# Minibinder replacements against a Burkholderia carrier domain

The target is a carrier domain-containing protein from Burkholderia.

Target sequence: MGQNSSRVGAAVPLPVPETDNSVAPRTETVIAEIWREVLEVPEVRAQDNFFDLGGHSILLSVVGEHIARRLGKSVALLDMFSHPTVRALARHVDQIPEESADDHAG

Starting minibinder: PGEEFYELLKLLKEFRKDGLENPANAAAEYLVMVYVDELGPGEMQPYYDKLVNRGEFVTDKEMDEIIKILEAA

This is the structural model for those sequences.
């Protein structure tokens, strides 16, 4: 995006130090937050498996709705079974094209 | 049932092969719900009751029967 609020605090935030060819850190963080809320567990790590943390198929539908709202991406249920860790799901979500940015639902 | 149904059935078998009981039971629960919704309960009724109504895990033998019924759909 070319336009930013350059009037106040225009300094670029520090670049995030990256592990190579990794998923976007924001996607992993958001998914981990969603899983903590949905599963009611205190901590979710990138390698944790949704089903080992107590996840069920009904909860995956809830997770999918949160992903759509927070990240603007529609994830199929099958894909969430295929990518059951935070890291794997985040990598998959990053490959999904973002839907229209202005969720112009009327 | 649609293509997604058979793809998830394939994943269910992979989960079992890999010894991943929790995702296998979650996939079976979903597929059993879809089966009953689209085709009626029939021979799936006891597994629907166990997985969906009571939220219980199925045994290995019960999972074999579920998969056999799903494959015949």
């Amino acid at each position: 995006m070319g336009q930013n609020s350059s009037r106040v605090g225009a300094a670029v935030p520090l670049p995030v130090p990256e592990t190579d060819n990794s998923v976007a850190p924001r996607t992993e963080t958001v998914i981990a937050e969603i899983w903590r809320e949905v599963l009611e567990v205190p901590e979710v790590r990138a390698q944790d498996n949704f089903f080992d943390l107590g996840g069920h198929s009904i909860l995956l539908s809830v997770v999918g709705e949160h992903i759509a709202r927070r990240l603007g991406k529609s994830v199929a249920l099958l894909d969430m079974f295929s990518h059951p860790t935070v890291r794997a799901l985040a990598r998959h979500v990053d490959q999904i094209p973002e839907e229209s940015a202005d969720d112009h639902a009327g | 049932p649609g293509e997604e149904f058979y793809e998830l059935l394939k994943l269910l078998k992979e989960f079992r092969k890999d010894g991943l009981e929790n995702p296998a039971n979650a996939a079976a629960e979903y597929l059993v719900m879809v089966y009953v919704d689209e085709l009626g309960p029939g021979e799936m009724q006891p597994y629907y009751d166990k997985l969906v109504n009571r939220g219980e895990f199925v045994t290995d033998k019960e999972m074999d029967e579920i998969i056999k019924i799903l494959e015949a759909a």

All structures and binding outcomes here are computational estimates, and none has been measured.

## 1. E7→H + L8→A + N22→D

In binder helix 1, E7 touches target L78, and L8 touches L78 and F81. In helix 2, N22 lies against target F51 and hydrogen-bonds to D52. Predicted engagement of the target wanes sharply, and the starting design remains the current lead. No reliable complex emerges. Alanine may leave a hydrophobic gap, while aspartate would face a like charge at target D52.

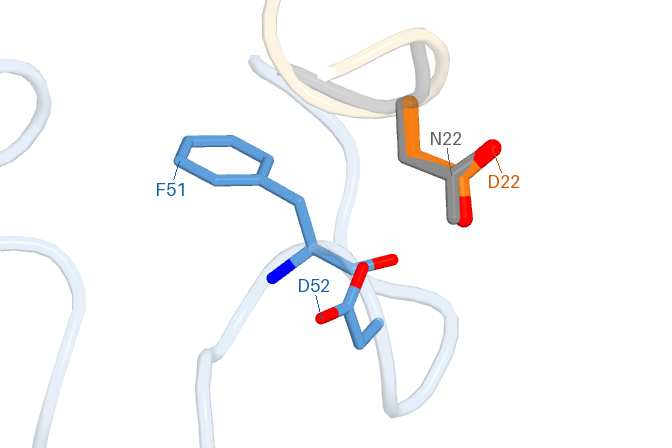
Binder N22→D beside target F51 and D52, overlaid on the earlier pose, with the old side chain gray, the new one orange and target residues blue. These views use one predicted model apiece and draw its polar contacts as dashes; only those that persist from model to model count as bonds in the text.

## 2. A26→Y + Y30→I

Binder A26, in helix 2, contacts target F51 and F81, and Y30 rests on S57 and L77. In silico, this looks like a major downgrade. The mutant cannot be placed confidently. Tyrosine may overfill the alanine's space, and isoleucine lacks a polar group to offer target S57.

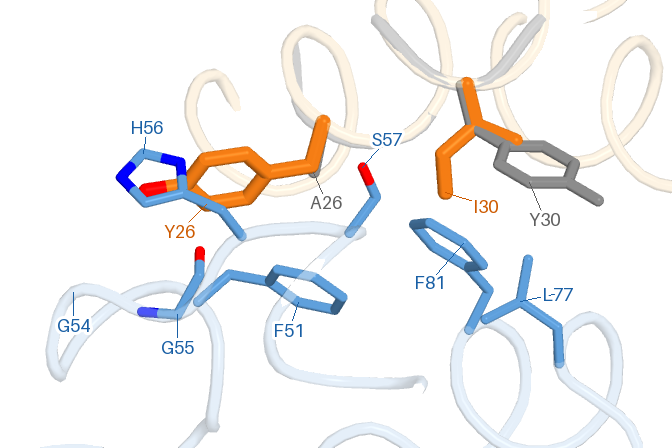
A26→Y + Y30→I on the earlier pose, near target F51, S57, L77 and F81.

## 3. E4→G + F15→V

Binder E4 and F15, both in helix 1, touch target L78 and F81, respectively. Predicted binding is greatly diminished. The binding mode is unresolved, but glycine could loosen the helix, and valine may be too short to reach target F81.

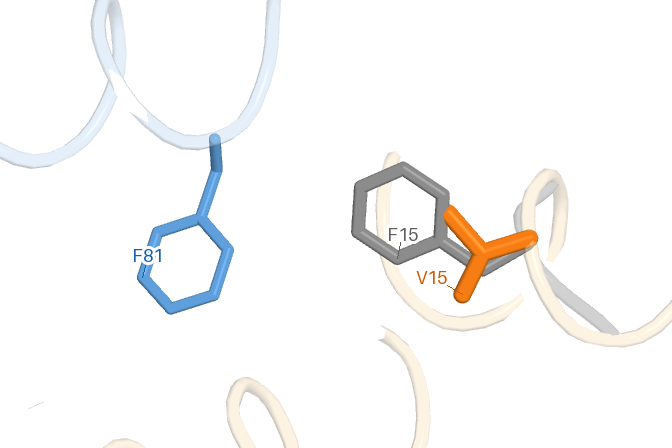
F15→V beside target F81, overlaid on the earlier pose.

## 4. P23→K + A27→L

Within binder helix 2, P23 meets target F51 and A27 meets F81. Modelled binding gets worse, with no dependable pose. Both new side chains are larger and might crowd these aromatic rings.

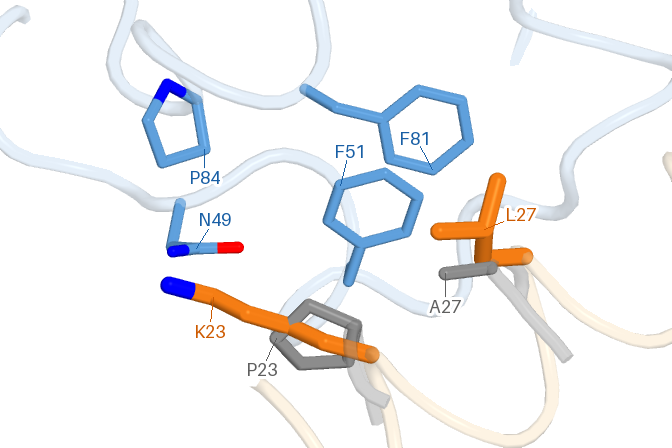
P23→K + A27→L with target N49, F51, F81 and P84.

## 5. E7→V + L11→D + E29→M

Binder E7 touches target L78, L11 in helix 1 spans L78, F81 and S82, and E29 in helix 2 hydrogen-bonds to S57. Computed engagement weakens, and the mutant's placement is uncertain. One plausible cost is the charge that aspartate brings to a largely hydrophobic patch.

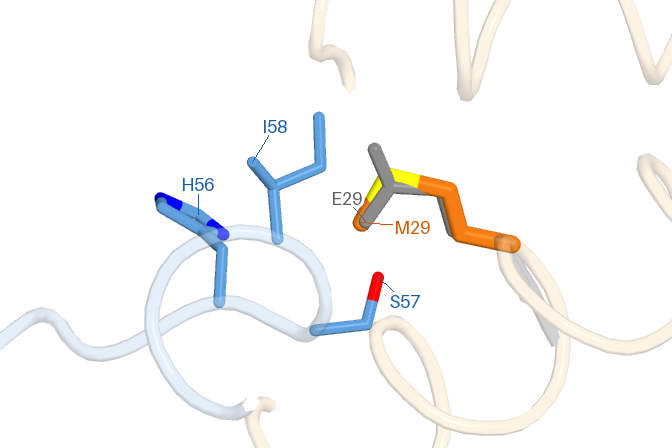
E29→M on the earlier pose, near target H56, S57 and I58.

## 6. F15→W + P23→N

Binder F15 sits against target F81, and P23 against F51. In silico, the pair looks like a major upgrade, and this mutant becomes the current lead.

Binder W15 keeps the F81 contact, while N23 keeps F51 and adds a hydrogen bond to target N49. Target F81 also gains binder Y30 as a partner and loses A27. The broader indole ring and the amide pairing could both help, but their contributions are not separated.

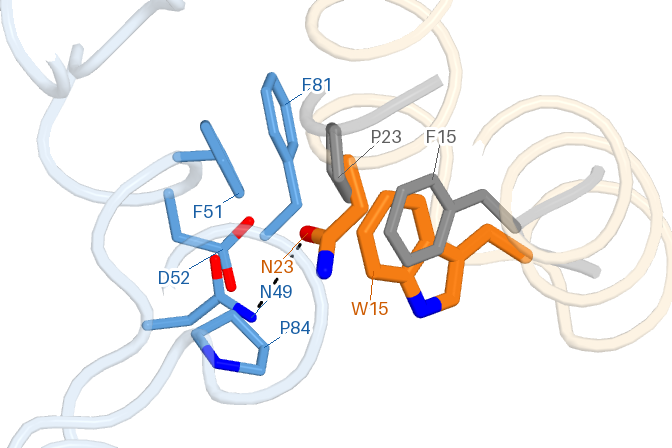
F15→W + P23→N with target N49, F51, D52, F81 and P84.

## 7. E4→V + L11→H

In the current lead, binder E4 touches target L78 and L11 touches S82. Predicted binding is strongly reduced, and no trustworthy pose is found. Valine removes a charge and is less suited to a helix, while histidine may fit the leucine's space poorly.

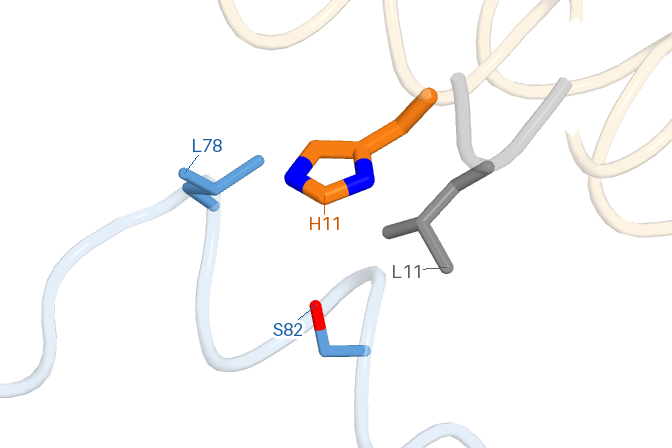
L11→H near target L78 and S82.

## 8. E4→R + E29→K

Binder E4 lies against target L78, and E29 hydrogen-bonds to S57, including its backbone. Modelled binding gets much worse, leaving the complex ill-defined. Lysine cannot accept hydrogen bonds as glutamate does, and two charge reversals may be unfavorable against a target whose own charges they could disturb.

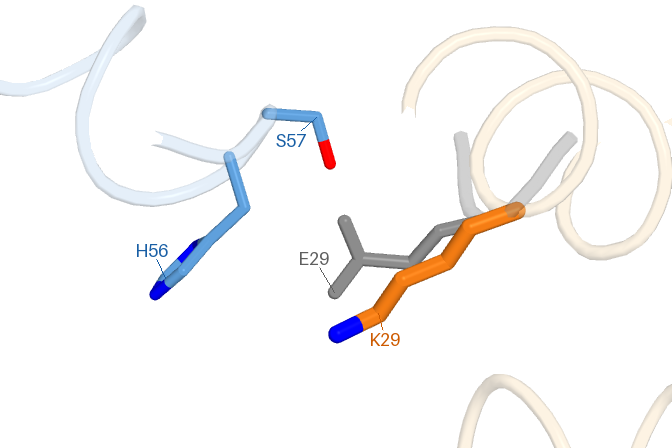
E29→K beside target H56 and S57.

## 9. L11→D + W15→Y

Binder L11 contacts target S82, and W15 contacts F81. Predicted engagement falls steeply.

Binder D11 only grazes target L78 and S82, and Y15 hydrogen-bonds to the F81 backbone. Binder A27 and M33 pick up target F81 and I58, respectively, while E4 leaves L78. The new contacts apparently fail to make up for weaker nonpolar packing along helix 1.

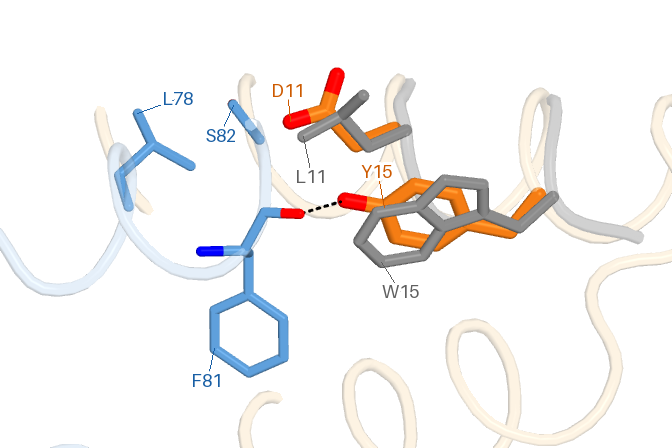
L11→D + W15→Y with target L78, F81 and S82.

## 10. E4→N + N22→W + N23→R

Binder E4 touches target L78. N22 and N23 both rest on target F51 and hydrogen-bond to D52 and N49, respectively. In silico, this looks like a substantial downgrade, with no settled pose. Tryptophan and arginine are probably too bulky to reproduce the close polar contacts of the two asparagines.

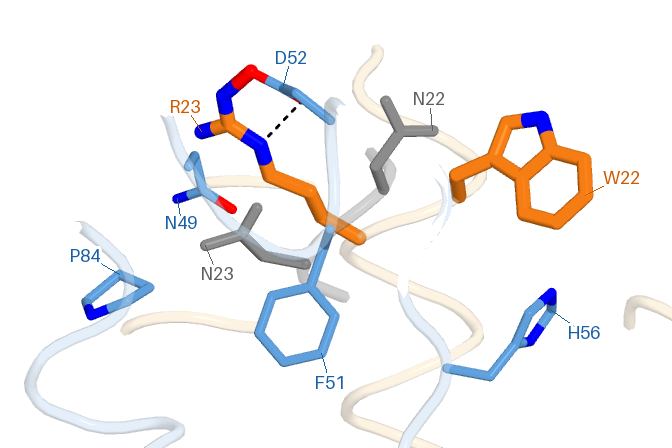
N22→W + N23→R near target N49, F51, D52 and H56.

## 11. E4→P + A27→M + M33→F

Binder E4 contacts target L78. In helix 2, A27 just brushes target F81, and M33 brushes S57 and I58. Computed binding is diminished.

Binder M27 reaches target F81, but P4 and F33 make no persistent contact, and E29 loses its hydrogen bond to S57. The added packing seems insufficient to offset changes elsewhere, which may include distortion of helix 1 by proline.

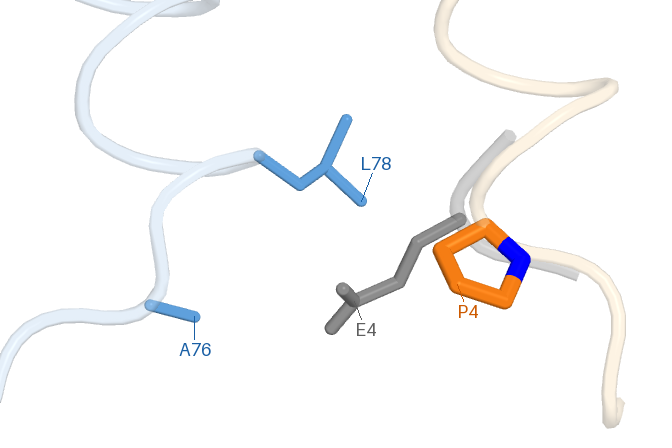
E4→P near target A76 and L78.

## 12. E7→A + L11→F

Binder E7 lies against target L78, and L11 against S82. Predicted binding gets worse. Binder A7 still touches target L78, and F11 touches both L78 and S82, so the contacts offer no clear explanation.

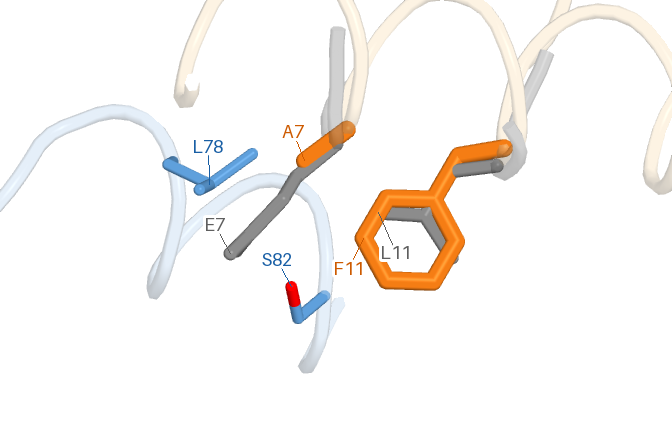
E7→A + L11→F with target L78 and S82.

## 13. Y30→H + D37→E

Binder Y30 rests on target S57, L77 and F81, whereas D37, further along helix 2, has no stable target contact. Predicted engagement intensifies, making this mutant the current lead.

Binder H30 retains all three partners, E37 stays out of contact, and E29 loses its hydrogen bond to target S57. A compact polar ring may suit this mixed polar and hydrophobic site, although glutamate could also help by stabilizing the helix.

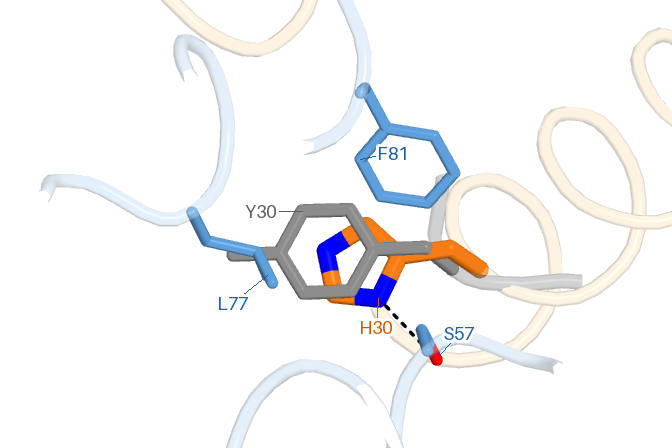
Y30→H with target S57, L77 and F81.

## 14. E7→Q + L8→P

Binder E7 touches target L78, and L8 touches L78 and F81. In silico, the pair looks like a severe downgrade.

Binder Q7 only skims target L78, P8 keeps L78 but loses F81, and E4 no longer meets L78. Proline lacks the backbone NH needed within a helix and probably disturbs this whole stretch.

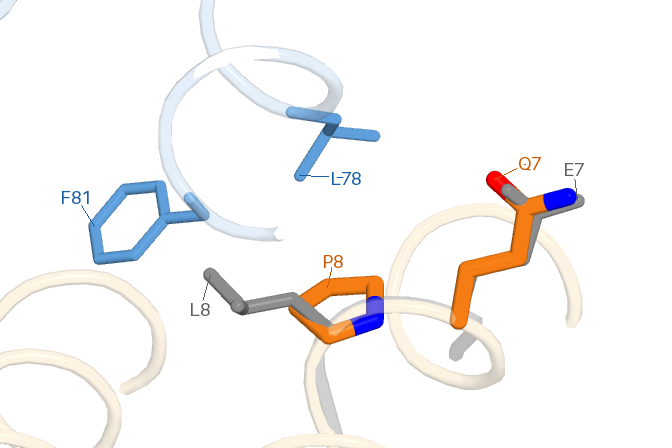
E7→Q + L8→P with target L78 and F81.

## 15. N22→K + M33→A

Binder N22 contacts target F51 and D52, hydrogen-bonding to the latter, while M33 lightly touches S57. Modelled binding is greatly diminished.

Binder K22 keeps both neighbors but not the hydrogen bond, A33 has no lasting contact, and L11 leaves target S82. Opposite charge alone seems a poor substitute for the asparagine's geometry, though shortening M33 may share the cost.

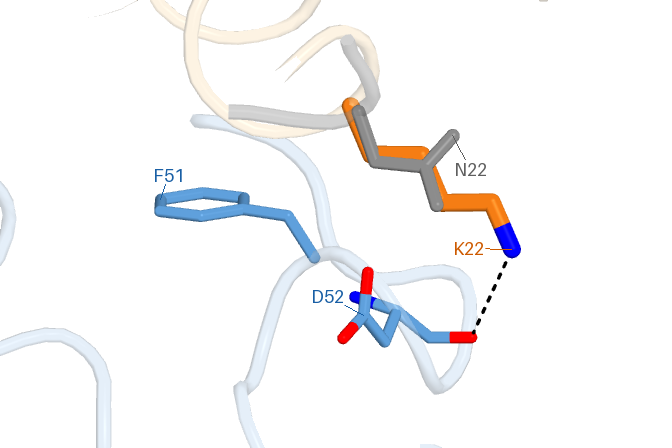
N22→K beside target F51 and D52.

## 16. N22→F + H30→F

Binder N22 lies against target F51 and bonds to D52, and H30 contacts S57, L77 and F81. Predicted binding gets far worse, and no convincing complex forms. Phenylalanine would leave both target D52 and S57 facing rings that cannot form ordinary hydrogen bonds.

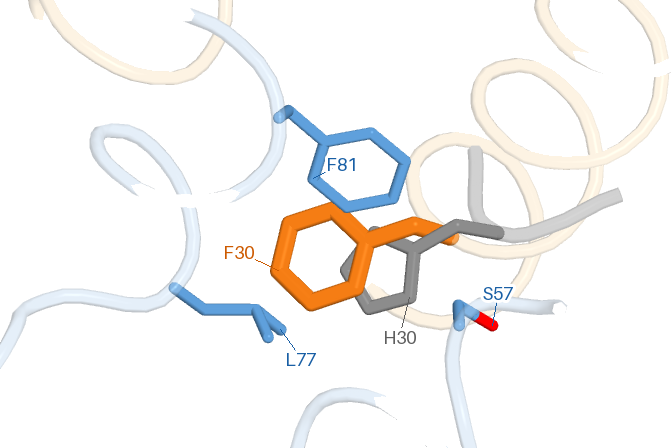
H30→F near target S57, L77 and F81.

## 17. E4→D + E21→V + E29→Q

Binder E4 touches target L78. In helix 2, E21 has no consistent target contact and E29 only grazes H56. Computed engagement strengthens, and this mutant becomes the current lead.

Binder D4 keeps target L78, V21 remains out of contact, and Q29 brushes H56 and S57. Binder L8 loses L78, and H30 now hydrogen-bonds to target S57. Removing two negative charges might ease repulsion from the acidic target, but the contacts single out no replacement.

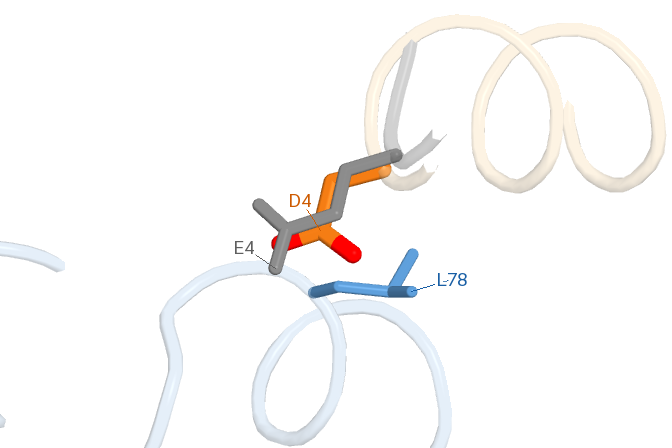
E4→D beside target L78.

## 18. D4→T + E7→Q + H30→L

Binder D4 and E7 both meet target L78, while H30 hydrogen-bonds to S57 and rests on S57, L77 and F81. In silico, this looks like a large downgrade, without a reliable pose. Leucine can supply neither the ring nor the hydrogen bond, and neutralizing two helix 1 acids may add to the loss.

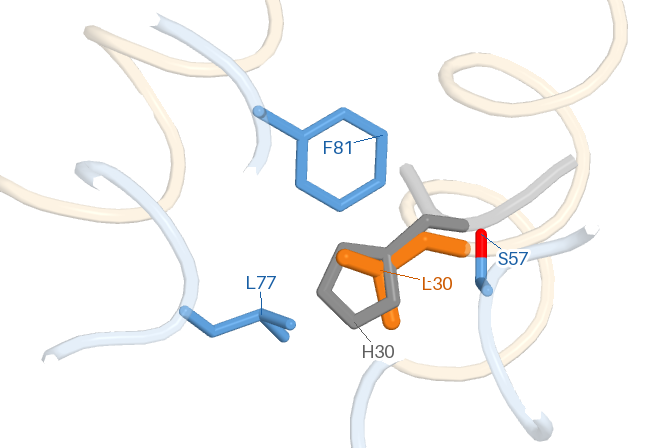
H30→L with target S57, L77 and F81.

## 19. A26→R + Q29→D + H30→L

Binder A26 contacts target F51, Q29 skims H56 and S57, and H30 sits against S57, L77 and F81, bonding to S57. Predicted binding is sharply reduced, and the pose is uncertain. Arginine probably crowds the space beside target F51, while leucine again removes the polar ring.

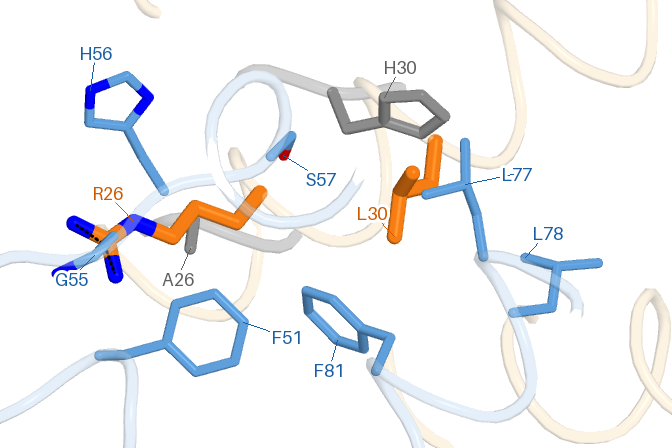
A26→R + H30→L near target F51, H56, S57, L77 and F81.

## The resulting design

Mutant 17 is the best design overall, with a confidently modelled interface and far better predicted binding than the start. It carries E4→D + F15→W + E21→V + P23→N + E29→Q + Y30→H + D37→E.

Final sequence: PGEDFYELLKLLKEWRKDGLVNNANAAAQHLVMVYVEELGPGEMQPYYDKLVNRGEFVTDKEMDEIIKILEAA

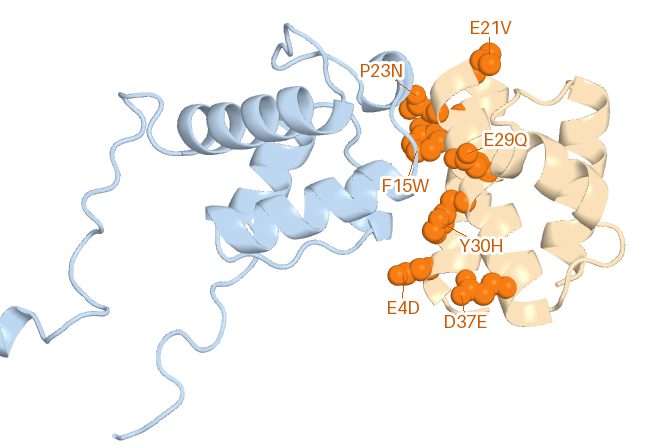
The final complex, with the target pale blue, the binder pale orange and side chains that differ from the start as orange spheres.

## What the predictions favor

Every mutant combines replacements, so the preferences at single positions are inferences.

Binder helix 1 covers target L78, F81 and S82. The predictions favor acidic residues at binder positions 4 and 7 beside L78, leucines at 8 and 11 against F81 and S82, and a large aromatic at 15, preferably tryptophan, against F81.

Binder helix 2 pairs packing with hydrogen bonds. Asparagines at 22 and 23 rest on target F51 while bonding to D52 and N49, and a small alanine at 26 fits against F51. Binder position 30 favors a polar ring, with histidine bonding to target S57 and contacting L77 and F81. The hydrogen bond from binder position 29 appears dispensable.

The predictions disfavor proline or glycine in the contacting part of helix 1, polar or charged residues at binder position 11, and departures from asparagine at 22. They also argue against long basic side chains at 23, added bulk at 26 or 27, and purely nonpolar residues at 30.